# Mutations in a minibinder against a universal stress protein

The target is a universal stress protein from Pseudomonadota.

Target sequence: MYTKILVPVDGSPTSDRAVAEAAKLAVTCSARVQLLHVLDMTAYANGFEQAAIYFDQIRPHALRAAEELLAKAQAKMAFSGVPIDTELREITGGRVANIIVERALAAGADLIVMGTHGRRGIERMLMGSDAELVARTSPVPVLLVRHPPHA

Starting binder sequence: EDYTIFAFYRPGKGPDSFDFKAIIFKENGSGPAAIIDFDDDEEEVELEVDDDEGTYEVTVKLKADIDKKTLEATIETDESEETYTVPLQKV

Predicted starting complex, target first:
Amino acid sequence: MYTKILVPVDGSPTSDRAVAEAAKLAVTCSARVQLLHVLDMTAYANGFEQAAIYFDQIRPHALRAAEELLAKAQAKMAFSGVPIDTELREITGGRVANIIVERALAAGADLIVMGTHGRRGIERMLMGSDAELVARTSPVPVLLVRHPPHA
Amino acid sequence: EDYTIFAFYRPGKGPDSFDFKAIIFKENGSGPAAIIDFDDDEEEVELEVDDDEGTYEVTVKLKADIDKKTLEATIETDESEETYTVPLQKV
Repeated sequence: MYTKILVPVDGSPTSDRAVAEAAKLAVTCSARVQLLHVLDMTAYANGFEQAAIYFDQIRPHALRAAEELLAKAQAKMAFSGVPIDTELREITGGRVANIIVERALAAGADLIVMGTHGRRGIERMLMGSDAELVARTSPVPVLLVRHPPHA
Repeated sequence: EDYTIFAFYRPGKGPDSFDFKAIIFKENGSGPAAIIDFDDDEEEVELEVDDDEGTYEVTVKLKADIDKKTLEATIETDESEETYTVPLQKV
């Protein structure tokens, strides 16, 4: 029986579905949940020479949006009575999948529940590269959740 | 759906030319929905968006006005069209 479930979230319909499935499983197992959002700031590092001004304006917005995303995901589970923690991890390089596995281990999670696709656009017909890499490298079971088009 | 847009410009390679950048955030997202670099005063791109109804395309039309220092962004779906005007900031 699982005791601690890590759920990566990114605000997409697929991650919302993963949150819903994780809530059902956590209730059944009397497990705790940690919601994780990985904010990848790498894309903002490219571009104009005055990057510091850029980060002074853009980064506060991105952090606030990420906090709101986590709060909304937590609120979707609140009626379940499941004990829930949240974590926001900001990165400026590396792979999101590696952070997911690292934080699952650090949290003592015995299951990862995640969507098959993130916010990436054109990958809807293939498993997202983060989900694939988590599934291949995770030392704990991974439950992959797909958002069906006509559920 | 609400979007937040930041827009920037700098001198371009030619005389009286400019490079533009628009960063578009969607409500409920922590990262950008798009980062668009362009060097004409108009640009159009298509983005894919996932939501509860599935995956669909959004068209983003950008119009930079260097004299007024504004960027106009029109975001179109099959069902809606929203226009935003934001400051065009020098970097």

All structures and binding outcomes described here are computational predictions, not measurements.

1. In this binder, glutamate in place of Phe6 reduces predicted binding. Phe6, on the binder's first strand, lies against Ile58 and His61 in a helical part of the target. The variant cannot be placed on the target with confidence, which suggests that this surface poorly accommodates a charge where the ring was. The starting design is retained.

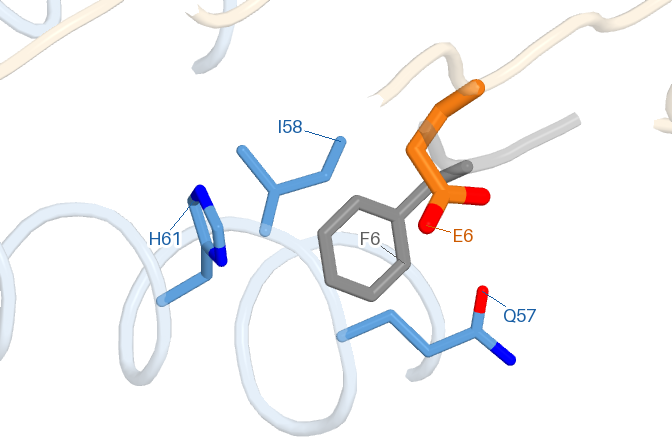
Glutamate (orange) in place of binder Phe6 (gray), with target Gln57, Ile58 and His61 in blue. Dashes in these pictures mark polar contacts in a single prediction; the text counts only contacts that most of the models share.

2. The variant with aspartate in place of Phe6 and valine in place of Ala33 is predicted to bind worse and is dropped. Ala33, on the third strand, only grazes target Arg119, and the variant has no reliable bound position. Losing the ring against target Ile58 and His61 is the likelier cause, although the two mutations are not separated.

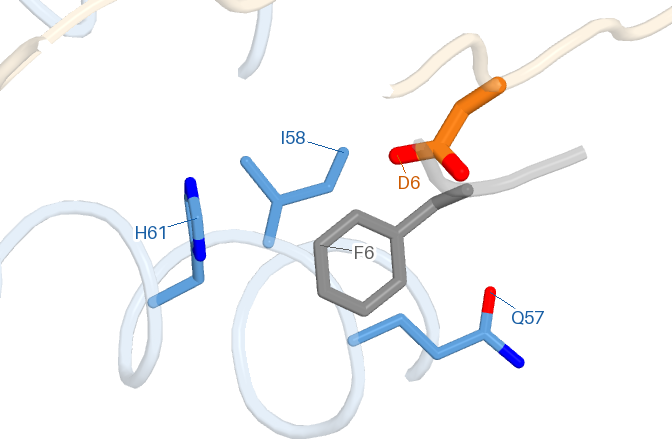
Aspartate in place of binder Phe6, with target Gln57, Ile58 and His61.

3. Compared with the starting design, the variant with glutamine in place of Gly31 has far better computed binding and becomes the best design so far. This loop position trades faint contact with target Tyr44 and Arg119 for faint contact with the target strand at Val38, Leu39 and Asp40. Binder Ser30 gains packing against target Ala65, while binder Phe25 loses target Tyr44 and Ala62, and binder Ile35 loses target Ala43. Replacing a flexible glycine may settle the loop beside that strand, but such light contacts do not fully explain the gain.

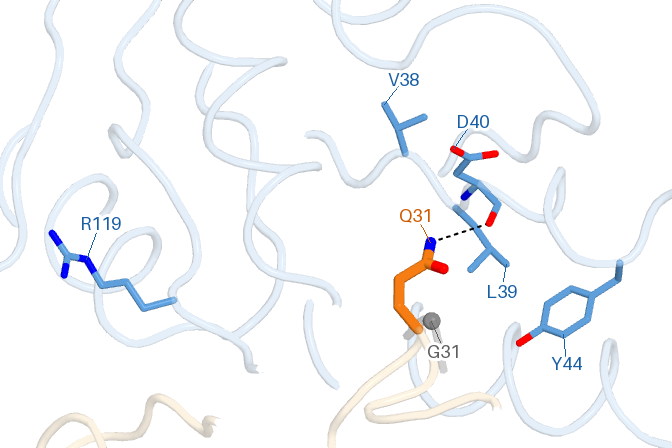
Glutamine in place of binder Gly31, with target Val38, Leu39, Asp40, Tyr44 and Arg119.

4. Predicted binding with methionine in place of Tyr9 and tyrosine in place of Arg10 resembles that of the best design so far, which stands. On the first strand, Arg10 rests against target Phe48 and Tyr9 brushes it, whereas neither replacement holds a steady contact. Binder Lys21 and Val91 also lose Phe48, and Lys21 loses target Glu49, so these contacts appear to contribute little.

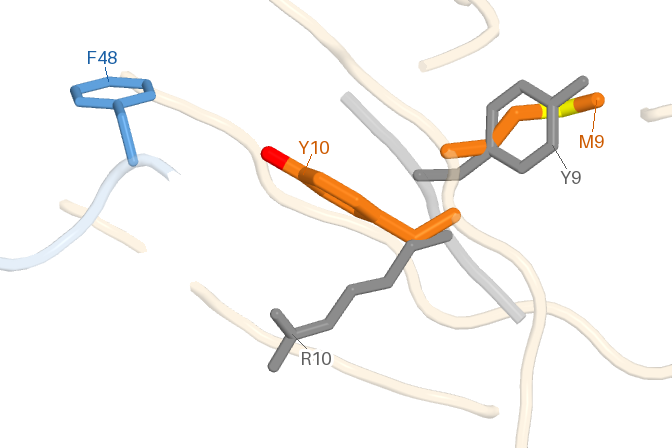
Methionine in place of binder Tyr9 and tyrosine in place of Arg10, with target Phe48.

5. Against the best design so far, proline in place of Ser30 with glycine in place of Asp51 likely ties on predicted binding, and neither is kept. Proline gives up the loop serine's hydrogen bond and packing with target His37, keeps target Ala65 and Ala66, and adds Leu69. Gly51 loses a marginal contact with target Pro13, and binder Asp52 no longer sits near the like charge of target Asp16. Gains and losses may cancel.

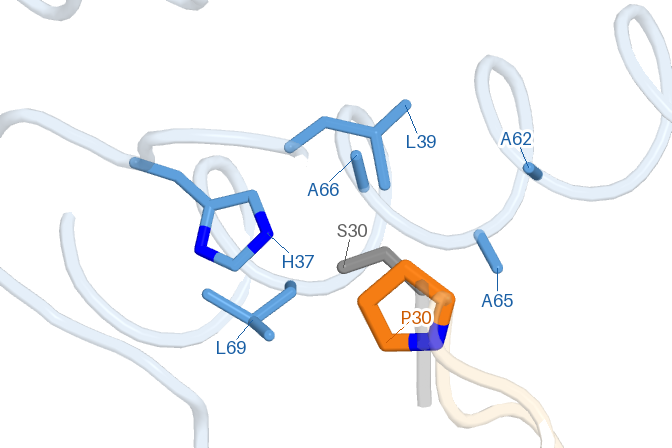
Proline in place of binder Ser30, with target His37, Ala65, Ala66 and Leu69.

6. In this binder, glycine in place of Asn28 boosts predicted binding and is carried forward. The loop asparagine only skims target Ala65 and Lys72, and glycine is similarly peripheral, near target Gly11 and Leu69. The contacts do not explain the improvement. Glycine may allow a backbone turn that relaxes the loop.

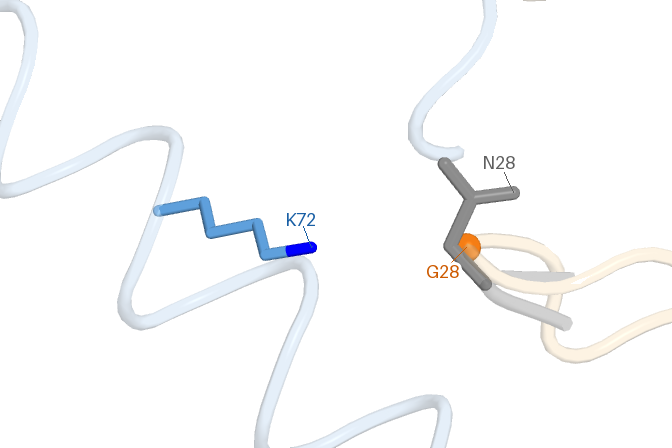
Glycine in place of binder Asn28, with target Lys72.

7. The variant with leucine in place of Phe6 is predicted to bind far worse and is discarded. Phenylalanine spans target Gln57, Ile58 and His61, but leucine reaches only Ile58. A new contact between binder Phe25 and target Tyr44 does not compensate. Hydrophobicity alone seems insufficient here, probably because a branched side chain cannot cover the helix as a flat ring does.

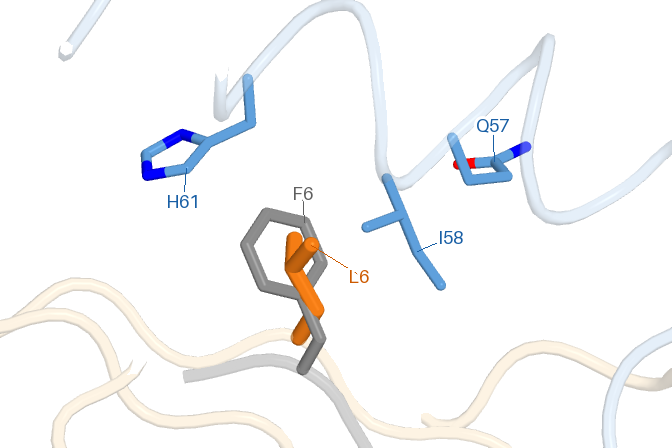
Leucine in place of binder Phe6, with target Gln57, Ile58 and His61.

8. Compared with the best design so far, the variant with histidine in place of Phe8 and asparagine in place of Asp51 has worse computed binding and is set aside. Position 8, on the first strand, moves from target Ile58 to Ile53, while position 51 still just reaches target Pro13. Binder Ile23 and Val91 lose target Tyr44 and Phe48, respectively, and binder Lys26 approaches the like charge of target Arg119. A polar ring may suit the isoleucines poorly, but its effect is not isolated.

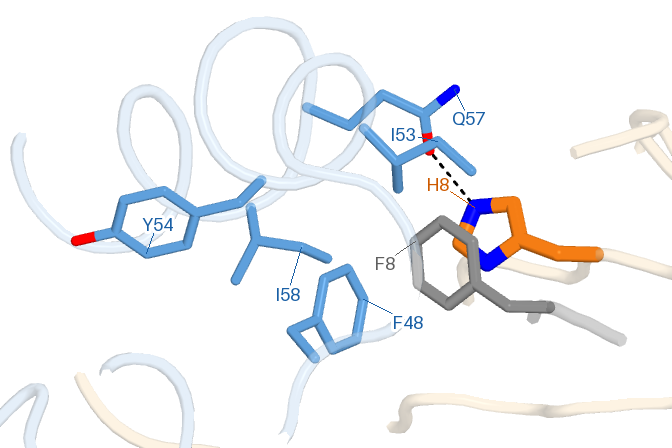
Histidine in place of binder Phe8, with target Phe48, Ile53, Tyr54 and Ile58.

9. Predicted binding with glutamate in place of Phe6, now alongside Gly28 and Gln31, falls far behind that of the best design so far, which is retained. With the ring gone from target Gln57, Ile58 and His61, no dependable binding arrangement emerges. The altered loop apparently cannot make up for this loss.

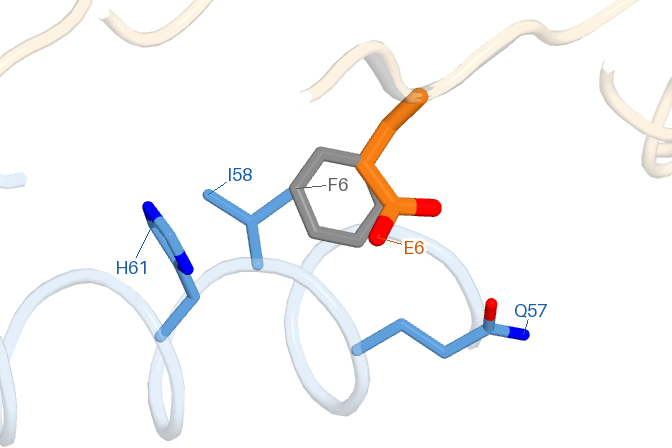
Glutamate in place of binder Phe6, laid onto the earlier design's pose, with target Gln57, Ile58 and His61.

10. Against the best design so far, leucine in place of Gln31 likely loses by a wide margin on predicted binding and is not kept. Leucine lies against target Leu69 and Arg119 instead of the strand at Val38 to Asp40, and the binder shifts. Binder Ser30 loses its hydrogen bond to target His37 and exchanges target Ala65 and Ala66 for Leu69. Binder Gly28 gains a backbone hydrogen bond to target Lys72, and binder Phe25 meets target Tyr44. A purely nonpolar side chain may draw the loop out of a more favorable position.

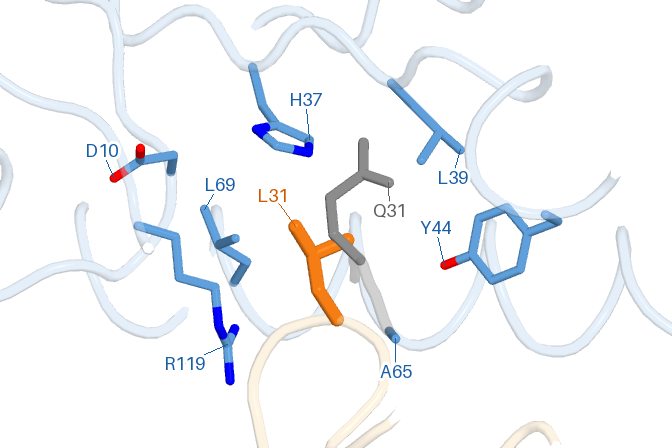
Leucine in place of binder Gln31, with target His37, Leu39, Leu69 and Arg119.

11. In this binder, glutamine in place of Pro32 with tryptophan in place of Val91 greatly reduces predicted binding, and both are dropped. The terminal tryptophan keeps target Phe48 and hydrogen-bonds to the backbone of target Gly47, while its own backbone bonds to target Gln50. However, loop position 32 loosens from target Tyr44 and the binder moves. Binder Phe8 and Arg10 lose target Ile58 and Phe48, and binder Ser30 loses its bond to target His37. Binder Glu27 bonds to target His61 but nears the like charge of target Glu68. The displacement seems to outweigh the new bonds, and either mutation could cause it.

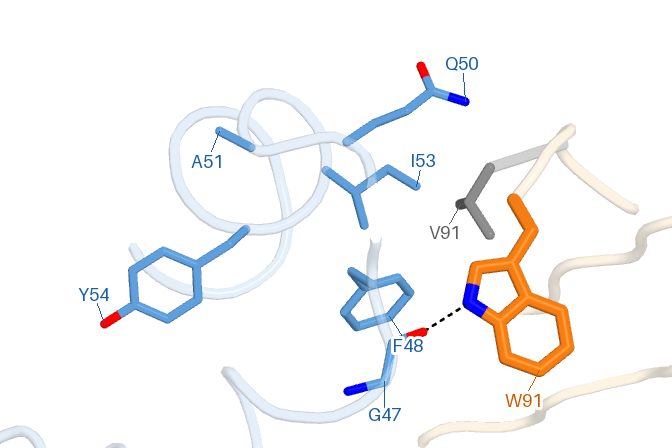
Tryptophan in place of binder Val91, with target Gly47, Phe48 and Gln50.

12. The variant with alanine in place of Arg10 shows no predicted gain or loss and is not adopted. Shortening the side chain removes its contact with target Phe48 at no evident cost. As in variant 4, the arginine appears dispensable.

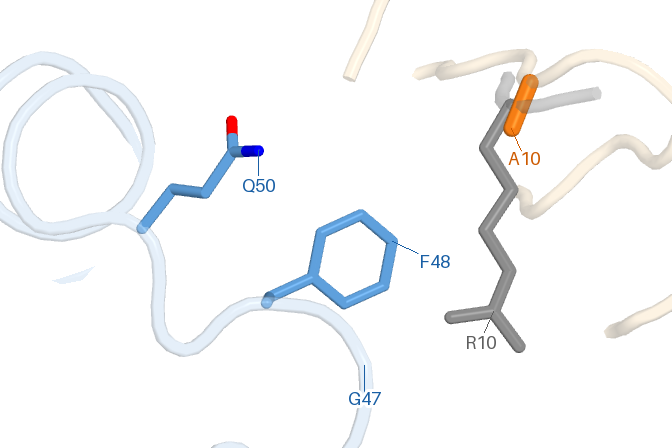
Alanine in place of binder Arg10, with target Gly47, Phe48 and Gln50.

13. The variant with tyrosine in place of Phe6 and glutamine in place of Ile35 is computed to be equivalent to the best design so far, which stands. Tyrosine preserves the packing against target Gln57, Ile58 and His61 and adds a hydrogen bond to His61. Gln35, on the binder's third strand, still meets target Tyr44, while binder Phe8 loses target Ile58 and binder Ile23 loses Tyr44. The result is consistent with a need for an aromatic ring at position 6.

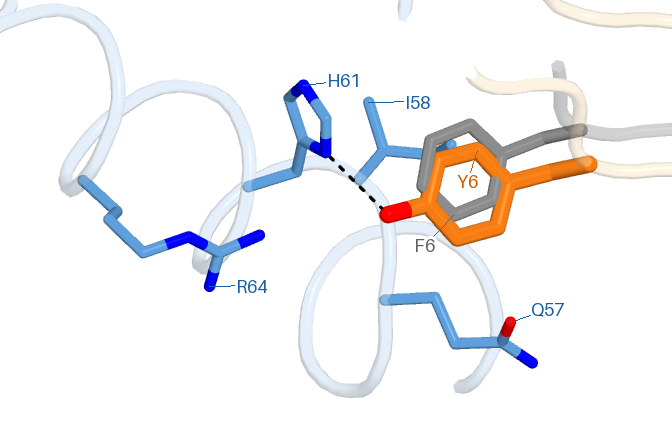
Tyrosine in place of binder Phe6, with target Gln57, Ile58, His61 and Arg64.

14. Predicted binding with histidine in place of Gln31 and valine in place of Ile35 is close to that of the best design so far, and neither is carried forward. Histidine rests on target Leu39 and hydrogen-bonds to the backbone of Asp40, while binder positions 35 and 23 lose target Tyr44. These effects may offset each other. Like glutamine and unlike leucine, histidine has polar groups that could hold it beside the target strand.

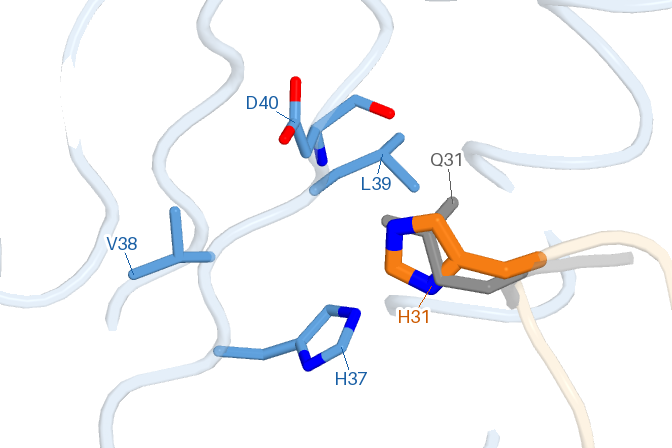
Histidine in place of binder Gln31, with target His37, Val38, Leu39 and Asp40.

15. Against the best design so far, methionine in place of Phe8 with leucine in place of Arg10 likely wins on predicted binding, and both are kept. Phe8 packs only against target Ile58, whereas methionine also reaches Phe48 and Ile53. Leu10 makes no lasting contact. Binder Ile23 switches from target Ile58 to Phe48, binder Gln89 gains target Ile53, and binder Pro32 and Val91 lose target Tyr44 and Phe48, respectively. Flexible methionine may fit this hydrophobic patch better, although neither mutation is tested alone.

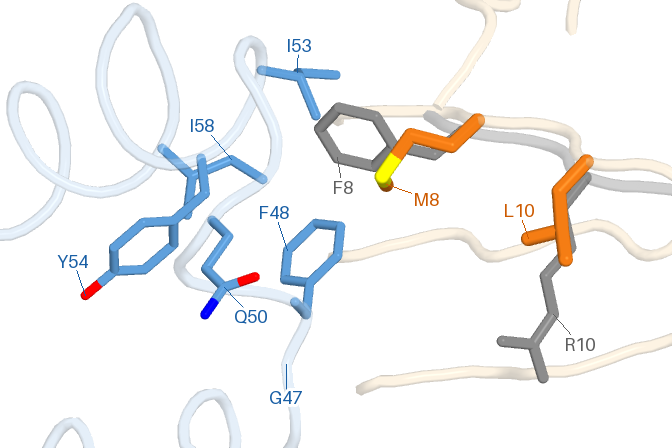
Methionine in place of binder Phe8 and leucine in place of Arg10, with target Phe48, Ile53 and Ile58.

16. In this updated binder, leucine in place of Phe6 sharply reduces predicted binding and is rejected. Packing across target Gln57, Ile58 and His61 dwindles to a light touch on Gln57, and the binder changes position. Binder Met8 and Ile23 lose target Phe48, and binder Gln89 loses target Ile53. Ile23 returns to target Ile58, and binder Pro32 and Ile35 meet target Tyr44, without rescuing the variant. The ring probably helps to align the surrounding interface.

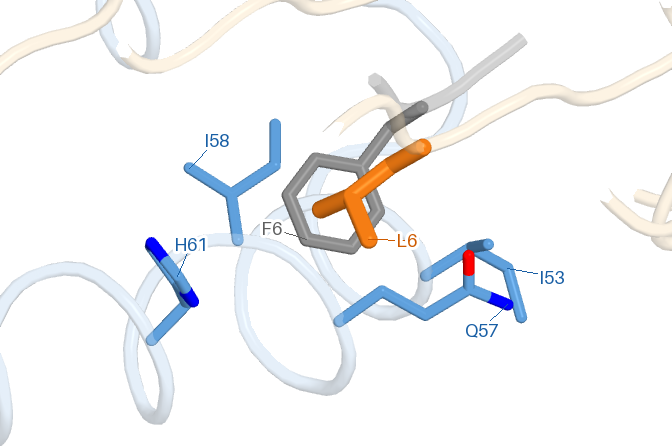
Leucine in place of binder Phe6, with target Ile53, Gln57, Ile58 and His61.

17. The variant with asparagine in place of Phe6 is expected to bind far worse and is dropped. It gives no trustworthy placement on the target. A small neutral amide seems no more able than the acids to replace the ring against target Gln57, Ile58 and His61, so charge is probably not the whole explanation.

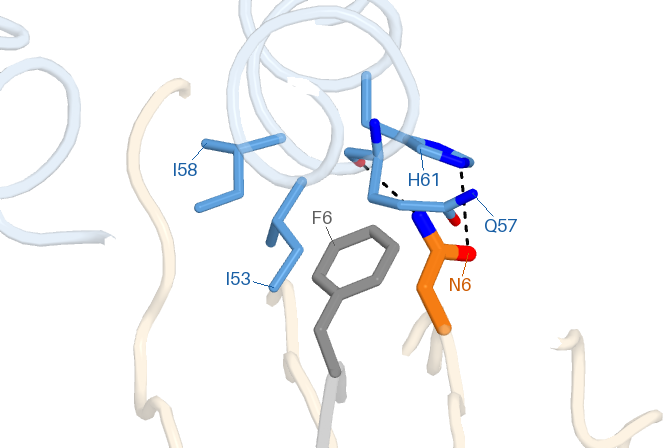
Asparagine in place of binder Phe6, with target Ile53, Gln57, Ile58 and His61.

The best design overall is variant 15, which carries Met8, Leu10, Gly28 and Gln31. It is predicted to bind far better than the starting design, and its interface is modelled with confidence.

Final binder sequence: EDYTIFAMYLPGKGPDSFDFKAIIFKEGGSQPAAIIDFDDDEEEVELEVDDDEGTYEVTVKLKADIDKKTLEATIETDESEETYTVPLQKV

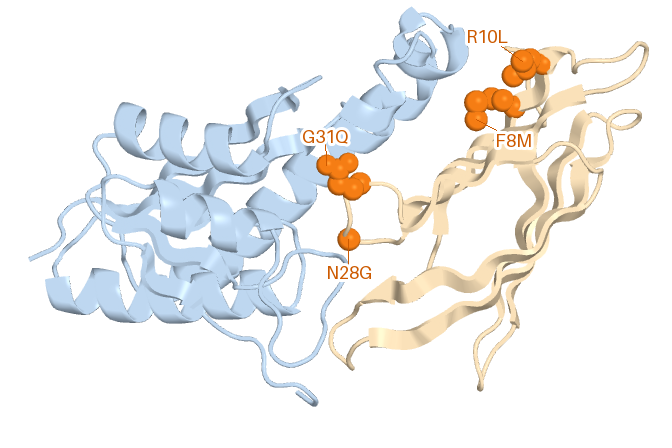
The final complex, with the target in pale blue, the binder in pale orange and the side chains that differ from the start as orange spheres.

For this target, the predictions favor above all an aromatic ring at binder position 6, lying across target Gln57, Ile58 and His61. Phenylalanine serves, and tyrosine appears tolerated. Binder Thr4 and Phe25 pack on the same helical surface, and binder Gln89 hydrogen-bonds to target Gln57, though these positions are not varied. The patch formed by target Phe48, Ile53 and Ile58 appears to prefer a nonpolar side chain at binder position 8, with methionine doing best when paired with Leu10. Position 10 itself needs no target contact.

In the binder loop, the predictions favor glycine at 28 and a polar, hydrogen-bonding side chain at 31. In the final model, binder Gln31 bonds to the backbone of target Asp40, and binder Ser30 bonds to target His37. The predictions disfavor acidic residues, asparagine or leucine at position 6, leucine at 31, and the pairs His8 with Asn51 and Gln32 with Trp91. New contacts appear to be a poor trade when they come with a shift that breaks the established ones.